Client: The target is the hydrogenase maturation factor HypA from Eubacteriales: MHELPIMEDVLNIVVDFGLRNNANKIVKINLRASALSGIIPKWATIFFKMISRDTIAQDAILEFAISPIRVNCRDCFQESDIQTNPPVFVCSACGSDEVSILSGRDLRIESIGIL

The starting binder is a nanobody: EVQLVESGGGVVQPGGSLRLSCAASGSTIKNNMMAWYRQAPGKQRELVALIDPNGDTDSADSVKGRFTISRVNAKDTVYLQMNSLRPEDTALYYCYMLKLLGRPSKSYWGQGTLVTVSS

The two are predicted to dock like this:
């Protein structure tokens, strides 16, 4: 559902970057997605392949890094990651369940490989 | 105006089969990606299976080997054959079109057809 608008934004950004840098081709796009984003790399890759046709980003290889859910403990004030599946929302430092979610639900471009 | 109308939902016992249909109007499906999504109560909508304009398909791991998407371009119709149904397949199933001509690409959704798998 939400993969398409996000992948359209990625396409516009990487194509604009490539053209501004006189690239002939975008060959690789490294992406970081929050675990809360709901992005499924398999589907996002397929959507990107379809929308990138006839652009310099056609056939670019997408690589996804999934960021863990990050929380702040309201009891000990330490930030920590929630890494289990399913997630258990407790502070990894003190075990408190009084945590605030710090992570957004977004995806960002970490790097772009051009030729 | 593009419209997608799903049909074929119903109540079925575990292990049973259903075939969903999606009739498109206001656009052909020939050059577009078609897909089926589903949404179970309290869950996010998830992609179940897709078929690209060339006829290449892919499906979610949870339904692989049990569900098959197909298209008949001459009828502007997409199908989802669902076999070996399980209670966890209970959901509202939506037809989806990604219209690839023009930029930005446009998404169209059906209203959904309910599939209930009861034990």
């Amino acid at each position: 559902m939400h993969e398409l608008p996000i992948m359209e934004d990625v396409l516009n950004i990487v194509v604009d970057f490539g053209l501004r840098n006189n690239a002939n081709k975008i060959v690789k796009i490294n992406l970081r997605a929050s675990a809360l984003s709901g992005i499924i790399p398999k589907w996002a890759t397929i959507f990107f392949k379809m929308i990138s046709r006839d652009t310099i980003a056609q056939d670019a290889i997408l690589e996804f890094a999934i960021s863990p859910i990050r929380v702040n403990c309201r009891d000990c004030f330490q930030e920590s990651d929630i890494q289990t599946n399913p997630p258990v929302f407790v502070c990894s430092a003190c075990g408190s369940d009084e945590v605030s979610i710090l992570s957004g639900r977004d995806l960002r471009i970490e790097s772009i490989g051009i030729l | 105006e593009v419209q997608l109308v799903e049909s074929g939902g119903g109540v079925v016992q575990p292990g049973g089969s259903l075939r969903l249909s999606c009739a498109a109007s206001g656009s052909t499906i020939k050059n577009n990606m078609m897909a089926w999504y589903r949404q179970a109560p309290g869950k996010q909508r998830e992609l179940v299976a897709l078929i690209d304009p060339n006829g290449d398909t892919d499906s979610a791991d949870s339904v692989k080997g049990r569900f098959t998407i197909s298209r008949v371009n001459a009828k502007d119709t997409v199908y989802l054959q669902m076999n070996s149904l399980r209670p966890e397949d209970t959901a509202l199933y939506y037809c989806y079109m990604l219209k690839l001509l023009g930029r930005p690409s446009k998404s169209y959704w059906g209203q959904g057809t309910l599939v209930t798998v009861s034990s």

How does it sit?

Consultant: All structures and binding outcomes here are computed, not measured. Numbering runs sequentially along each chain.

The nanobody covers a hydrophobic, helical patch. Its L47 and L50 meet target W43, its M33, L47, Y96 and L98 surround target F47, and its D52 and L100 lie against target M50. Binder D58 forms a salt bridge with target K42, binder S105 hydrogen-bonds to target E8, and framework residues R45 and W109 touch target M1.

Client: Tag the L100→I variant: better, worse or tie?

Consultant: A predicted tie, so the start remains the running best. In CDR3, leucine rests against target M50, while isoleucine only grazes it. That loosening appears to cost little.

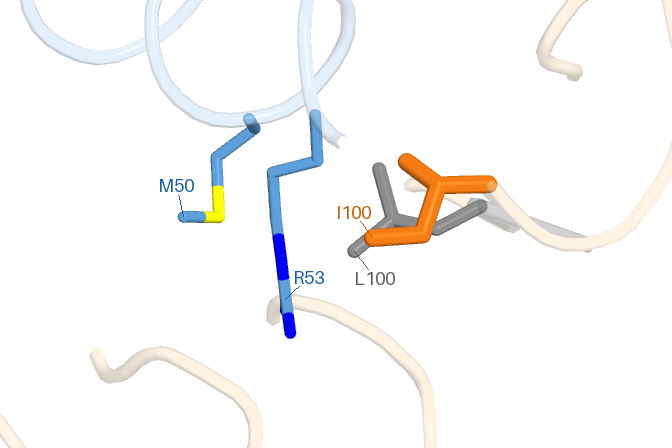
L100→I beside target M50 and R53, with the old side chain gray, the new one orange and target residues blue. Throughout, dashed lines are the polar contacts of just the one model drawn; a bond that most other predictions lack is treated as absent in the text.

Client: Is binding better after M33→N, or not?

Consultant: Not. It's predicted to be far worse. This CDR1 methionine leans on target F47, and with asparagine the binder has no reliable placement. A polar amide probably suits this greasy patch poorly.

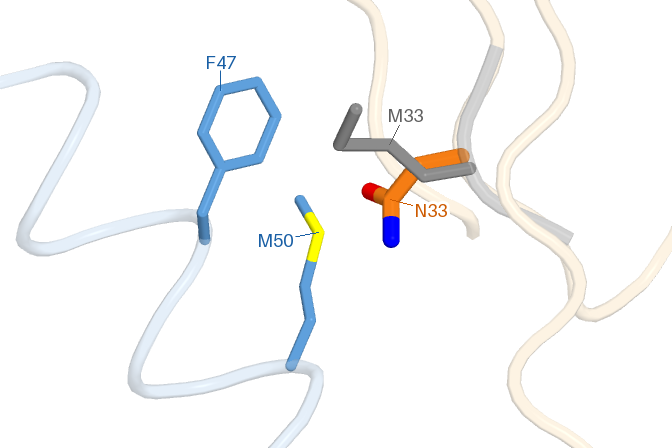
M33→N with target F47 and M50.

Client: If R103→N were made, would binding suffer?

Consultant: Yes, predicted binding suffers badly. The CDR3 arginine only brushes target E8, L11, N12 and I51, yet the variant finds no dependable pose. Such light contacts don't explain the loss.

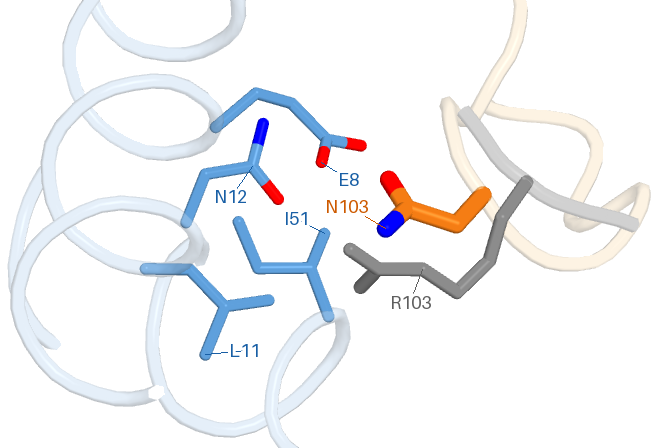
R103→N laid onto the earlier pose, with target E8, L11, N12 and I51.

Client: Say we engineer in D58→W. Gain, loss or no real change?

Consultant: A large predicted loss. In CDR2, aspartate pairs with target K42 and touches target W43 and I46. With tryptophan the docking becomes uncertain, plausibly through lost charge, added bulk or both.

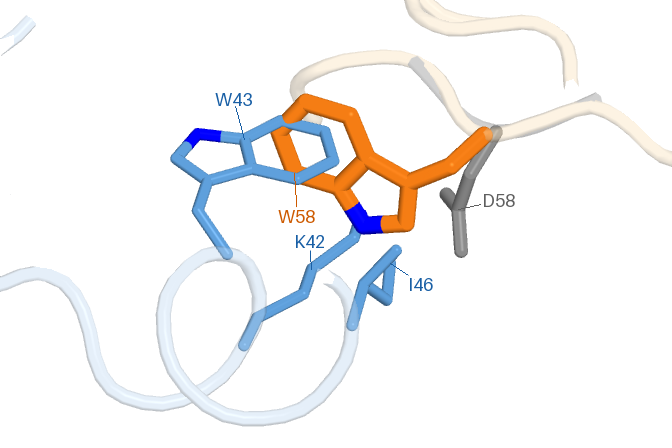
D58→W laid onto the earlier pose, with target K42, W43 and I46.

Client: M34→V: good idea or bad idea?

Consultant: Neither, really. Modelled binding holds steady, and M34 stays. Neither residue keeps a target contact at this CDR1 position. Elsewhere, binder P53 picks up target M50, while binder S105 loses a hydrogen bond to target E8.

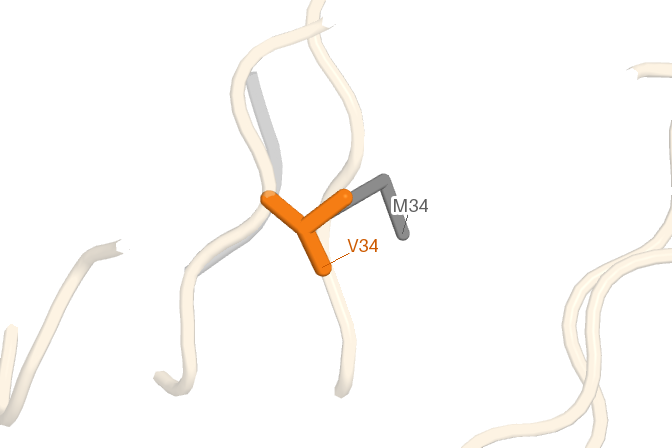
M34→V, with no target residue close enough to draw.

Client: Is binding preserved, improved or reduced following D52→L?

Consultant: Reduced, in the prediction. The CDR2 aspartate sits against target M50, whereas leucine only skims it and target I46. Binder D58 also loses touch with I46. Fit seems to matter more here than added hydrophobicity.

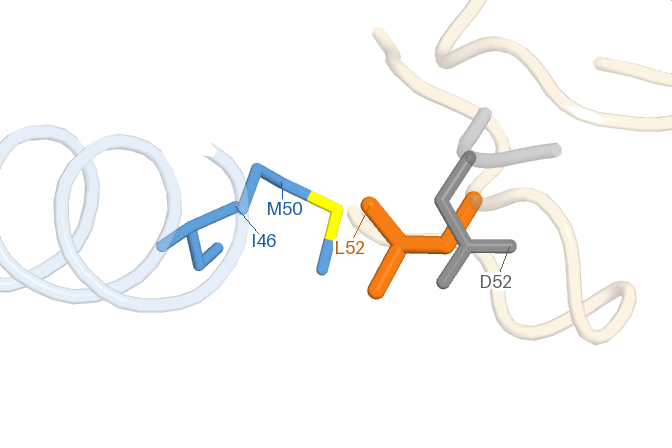
D52→L with target I46 and M50.

Client: Better, worse or tie for M33→S?

Consultant: Predicted to be far worse. Serine touches target M50 in place of methionine's contact with target F47. Binder L50 gains contact with M50, and binder D52 loses it. As with asparagine, giving up nonpolar surface is the likely cost.

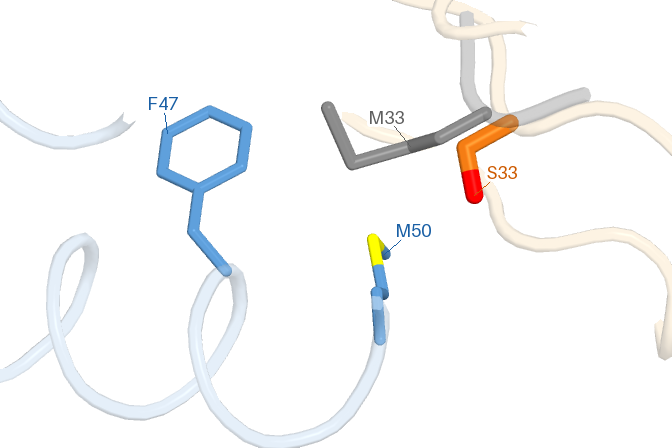
M33→S with target F47 and M50.

Client: Does D52→Y make binding better?

Consultant: No, it's computed to be much worse. Aspartate's contact with target M50 gives way to a complex with no trustworthy arrangement. Both larger replacements fare poorly, suggesting limited room.

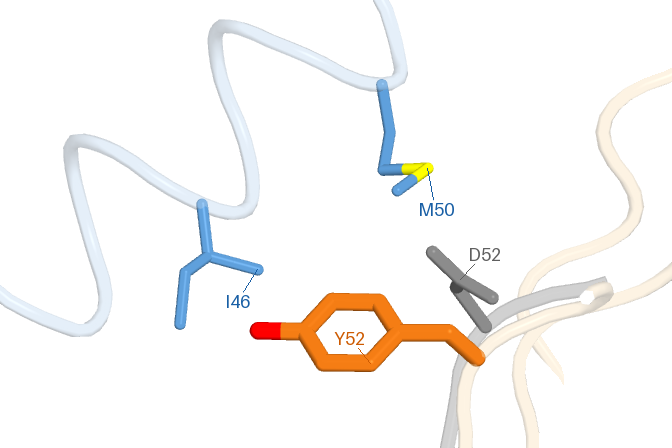
D52→Y with target I46 and M50.

Client: Would binding suffer with S59→V?

Consultant: No, it's expected to hold steady, and S59 stays. This CDR2 position hydrogen-bonds to target K42 through its backbone, which valine does too. Binder K64 no longer sits near the like-charged K42, but binder S105 drops a hydrogen bond to target E8.

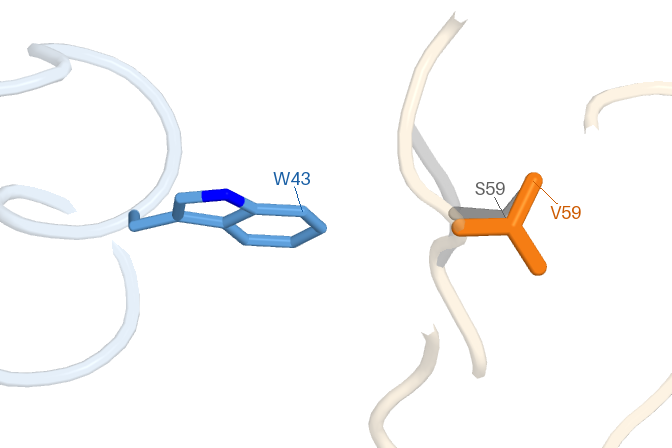
S59→V with target W43.

Client: Gain, loss or no real change from L50→Y?

Consultant: A large computed loss. The CDR2 leucine nestles against target W43 and I46, and tyrosine leaves no convincing docking. Its larger, polar-tipped ring may not fit there.

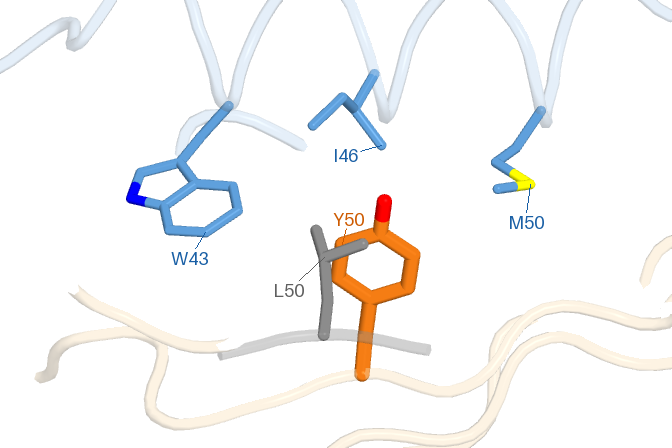
L50→Y with target W43, I46 and M50.

Client: Is M33→L a good idea or a bad one?

Consultant: A good idea: predicted affinity rises, making this the running best. The contact shifts from target F47 to target M50. Binder P53 also reaches M50 and binder Y96 reaches target M1, though binder S105 loses one hydrogen bond to target E8. Serine meets M50 too, so leucine's nonpolar bulk probably makes the difference.

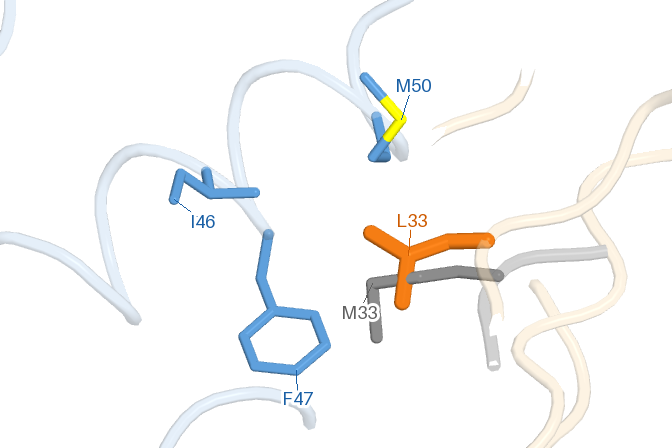
M33→L with target I46, F47 and M50.

Client: With L33 carried forward, does S105→Y preserve, improve or reduce binding?

Consultant: It improves predicted binding and joins the running best. In CDR3, serine's backbone hydrogen bond to target E8 gives way to tyrosine lying against target I51, while binder Y96 loses target M1. The ring plausibly covers hydrophobic surface beyond serine's reach.

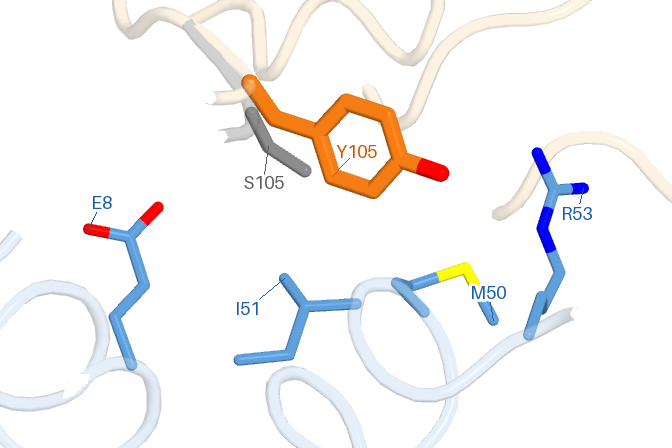
S105→Y with target E8, M50, I51 and R53.

Client: How would you tag the P104→L step?

Consultant: Worse, as modelled. The CDR3 proline has no lasting target contact, and leucine scarcely reaches target R53. Contacts rearrange around target W43, binder D61 loses a salt bridge to target K42, and binder Y96 leaves target F47. Proline's rigidity may hold the loop in a useful shape.

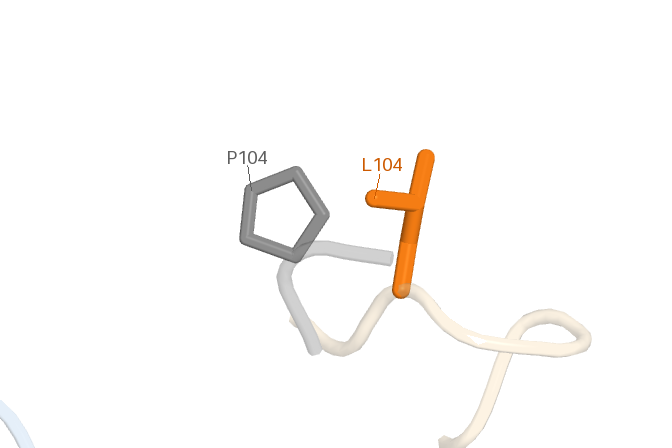
P104→L with the old binder laid onto the new pose and no target residue close enough to draw.

Client: Is binding better after S107→E, or not?

Consultant: Better, yes, by prediction, and the running best takes this substitution. The CDR3 serine hardly reaches target L4, while glutamate settles against it and hydrogen-bonds to target H2. Its length and carboxylate likely suit this N-terminal region. Binder Y37, D58 and L98 also gain contact with target H2, K42 and M50, respectively.

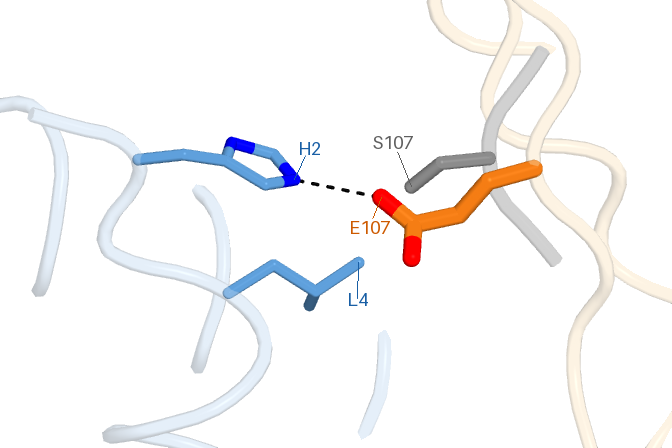
S107→E with target H2 and L4.

Client: If L100→F were made, would binding suffer?

Consultant: Yes, predicted binding suffers. Leucine rests on target M50, but phenylalanine lies against target I51 and R53 instead. Since isoleucine is tolerated, the ring may be too bulky for the spot beside M50.

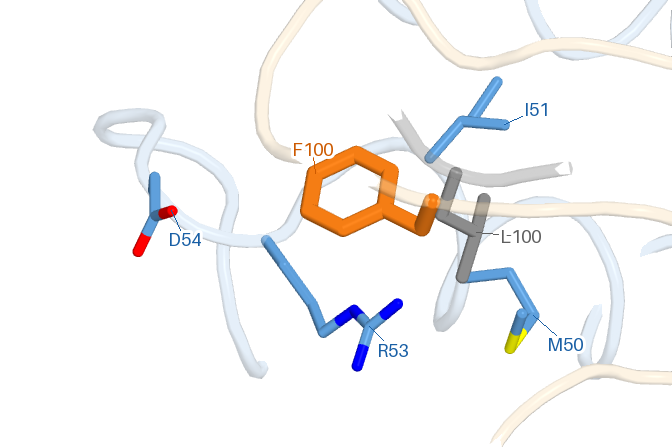
L100→F with target M50, I51, R53 and D54.

Client: Say we introduce L98→Y. Gain, loss or neither?

Consultant: A large modelled loss. This CDR3 leucine spans target L4, F47 and M50. Tyrosine keeps L4 and hydrogen-bonds to target E8, but gives up the other two. Binder Y37 and R45 also lose hydrogen bonds to target H2 and M1. The new bond and added CDR2 contacts apparently cannot compensate.

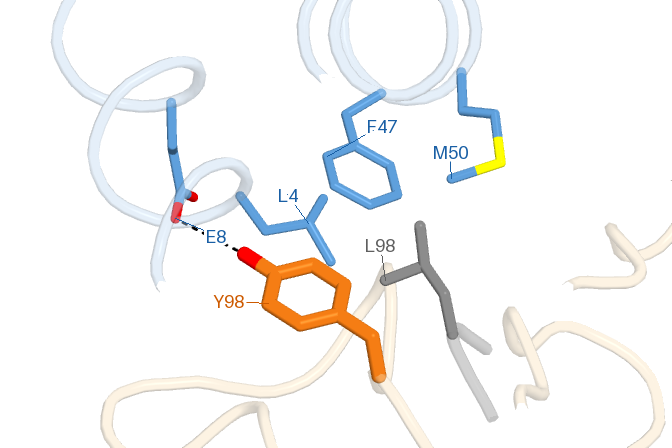
L98→Y with target L4, E8, F47 and M50.

Client: Y96→L: good idea or bad idea?

Consultant: Bad idea; predicted binding drops sharply. The CDR3 tyrosine bridges target H2 and F47, and with leucine the binder's position is unresolved. A shorter side chain probably cannot span that gap.

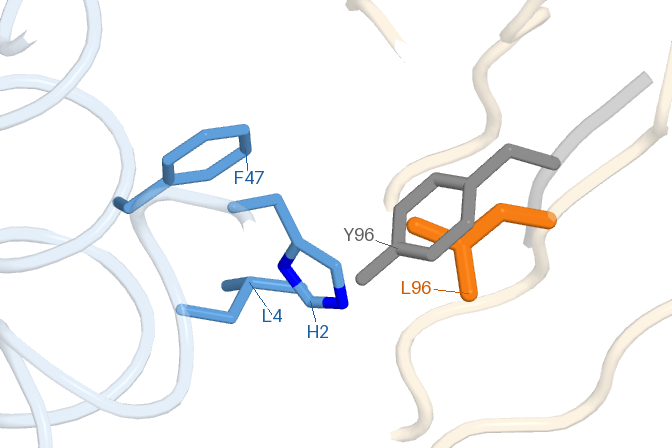
Y96→L with target H2, L4 and F47.

Client: Is binding preserved, improved or reduced following R103→W?

Consultant: Preserved, as computed, so R103 stays. Arginine now hydrogen-bonds to the backbone of target I51, while tryptophan makes no persistent contact. That bond looks dispensable, which leaves asparagine's large loss in the starting design unexplained.

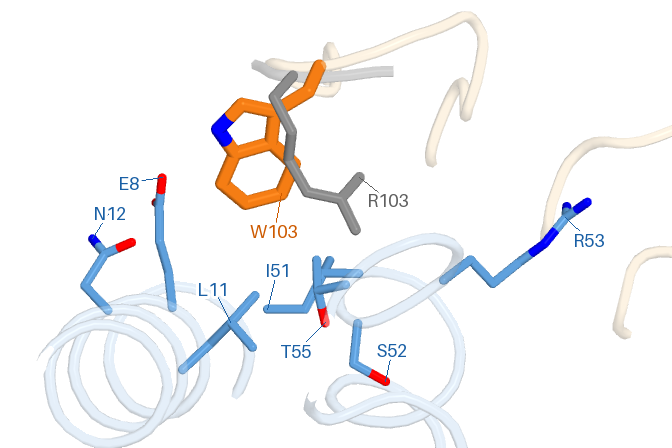
R103→W with target residues including E8, L11, N12 and I51.

Client: Which design comes out best overall?

Consultant: M33→L + S105→Y + S107→E, predicted to bind far better than the start, with a confidently modelled interface. Its sequence is: EVQLVESGGGVVQPGGSLRLSCAASGSTIKNNLMAWYRQAPGKQRELVALIDPNGDTDSADSVKGRFTISRVNAKDTVYLQMNSLRPEDTALYYCYMLKLLGRPYKEYWGQGTLVTVSS

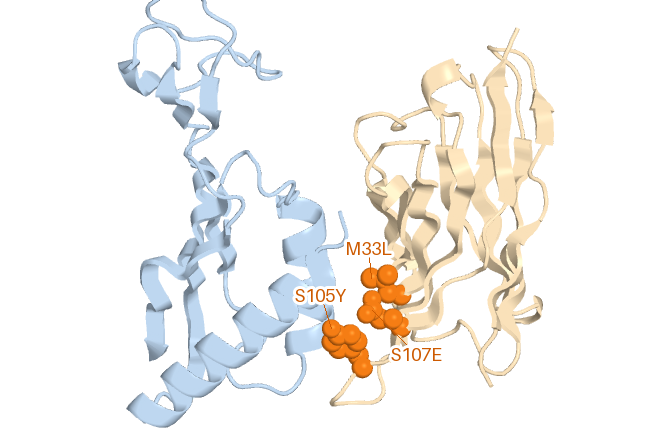
The whole final complex, with the target pale blue, the binder pale orange and side chains that differ from the start as orange spheres.

Client: What does this target want from a binder?

Consultant: The predictions favor medium-sized aliphatic side chains over target W43, I46, F47 and M50, supplied by binder leucines 33, 47, 50, 98 and 100. They favor tyrosine at binder 96, spanning target H2 and F47, and at binder 105, which in the final complex touches target L4 and I51 and hydrogen-bonds to target E8.

Around that core, they favor polar partners: binder D58 and D61 pair with target K42, and binder Y37 and E107 hydrogen-bond to target H2.

On the binder, they argue against small polar residues at 33, leucine in place of D52, Y96 or P104, and the aromatic replacements tried at 50, 52, 58, 98 and 100. Even on this hydrophobic surface, a larger side chain seems to help only where there is room for it.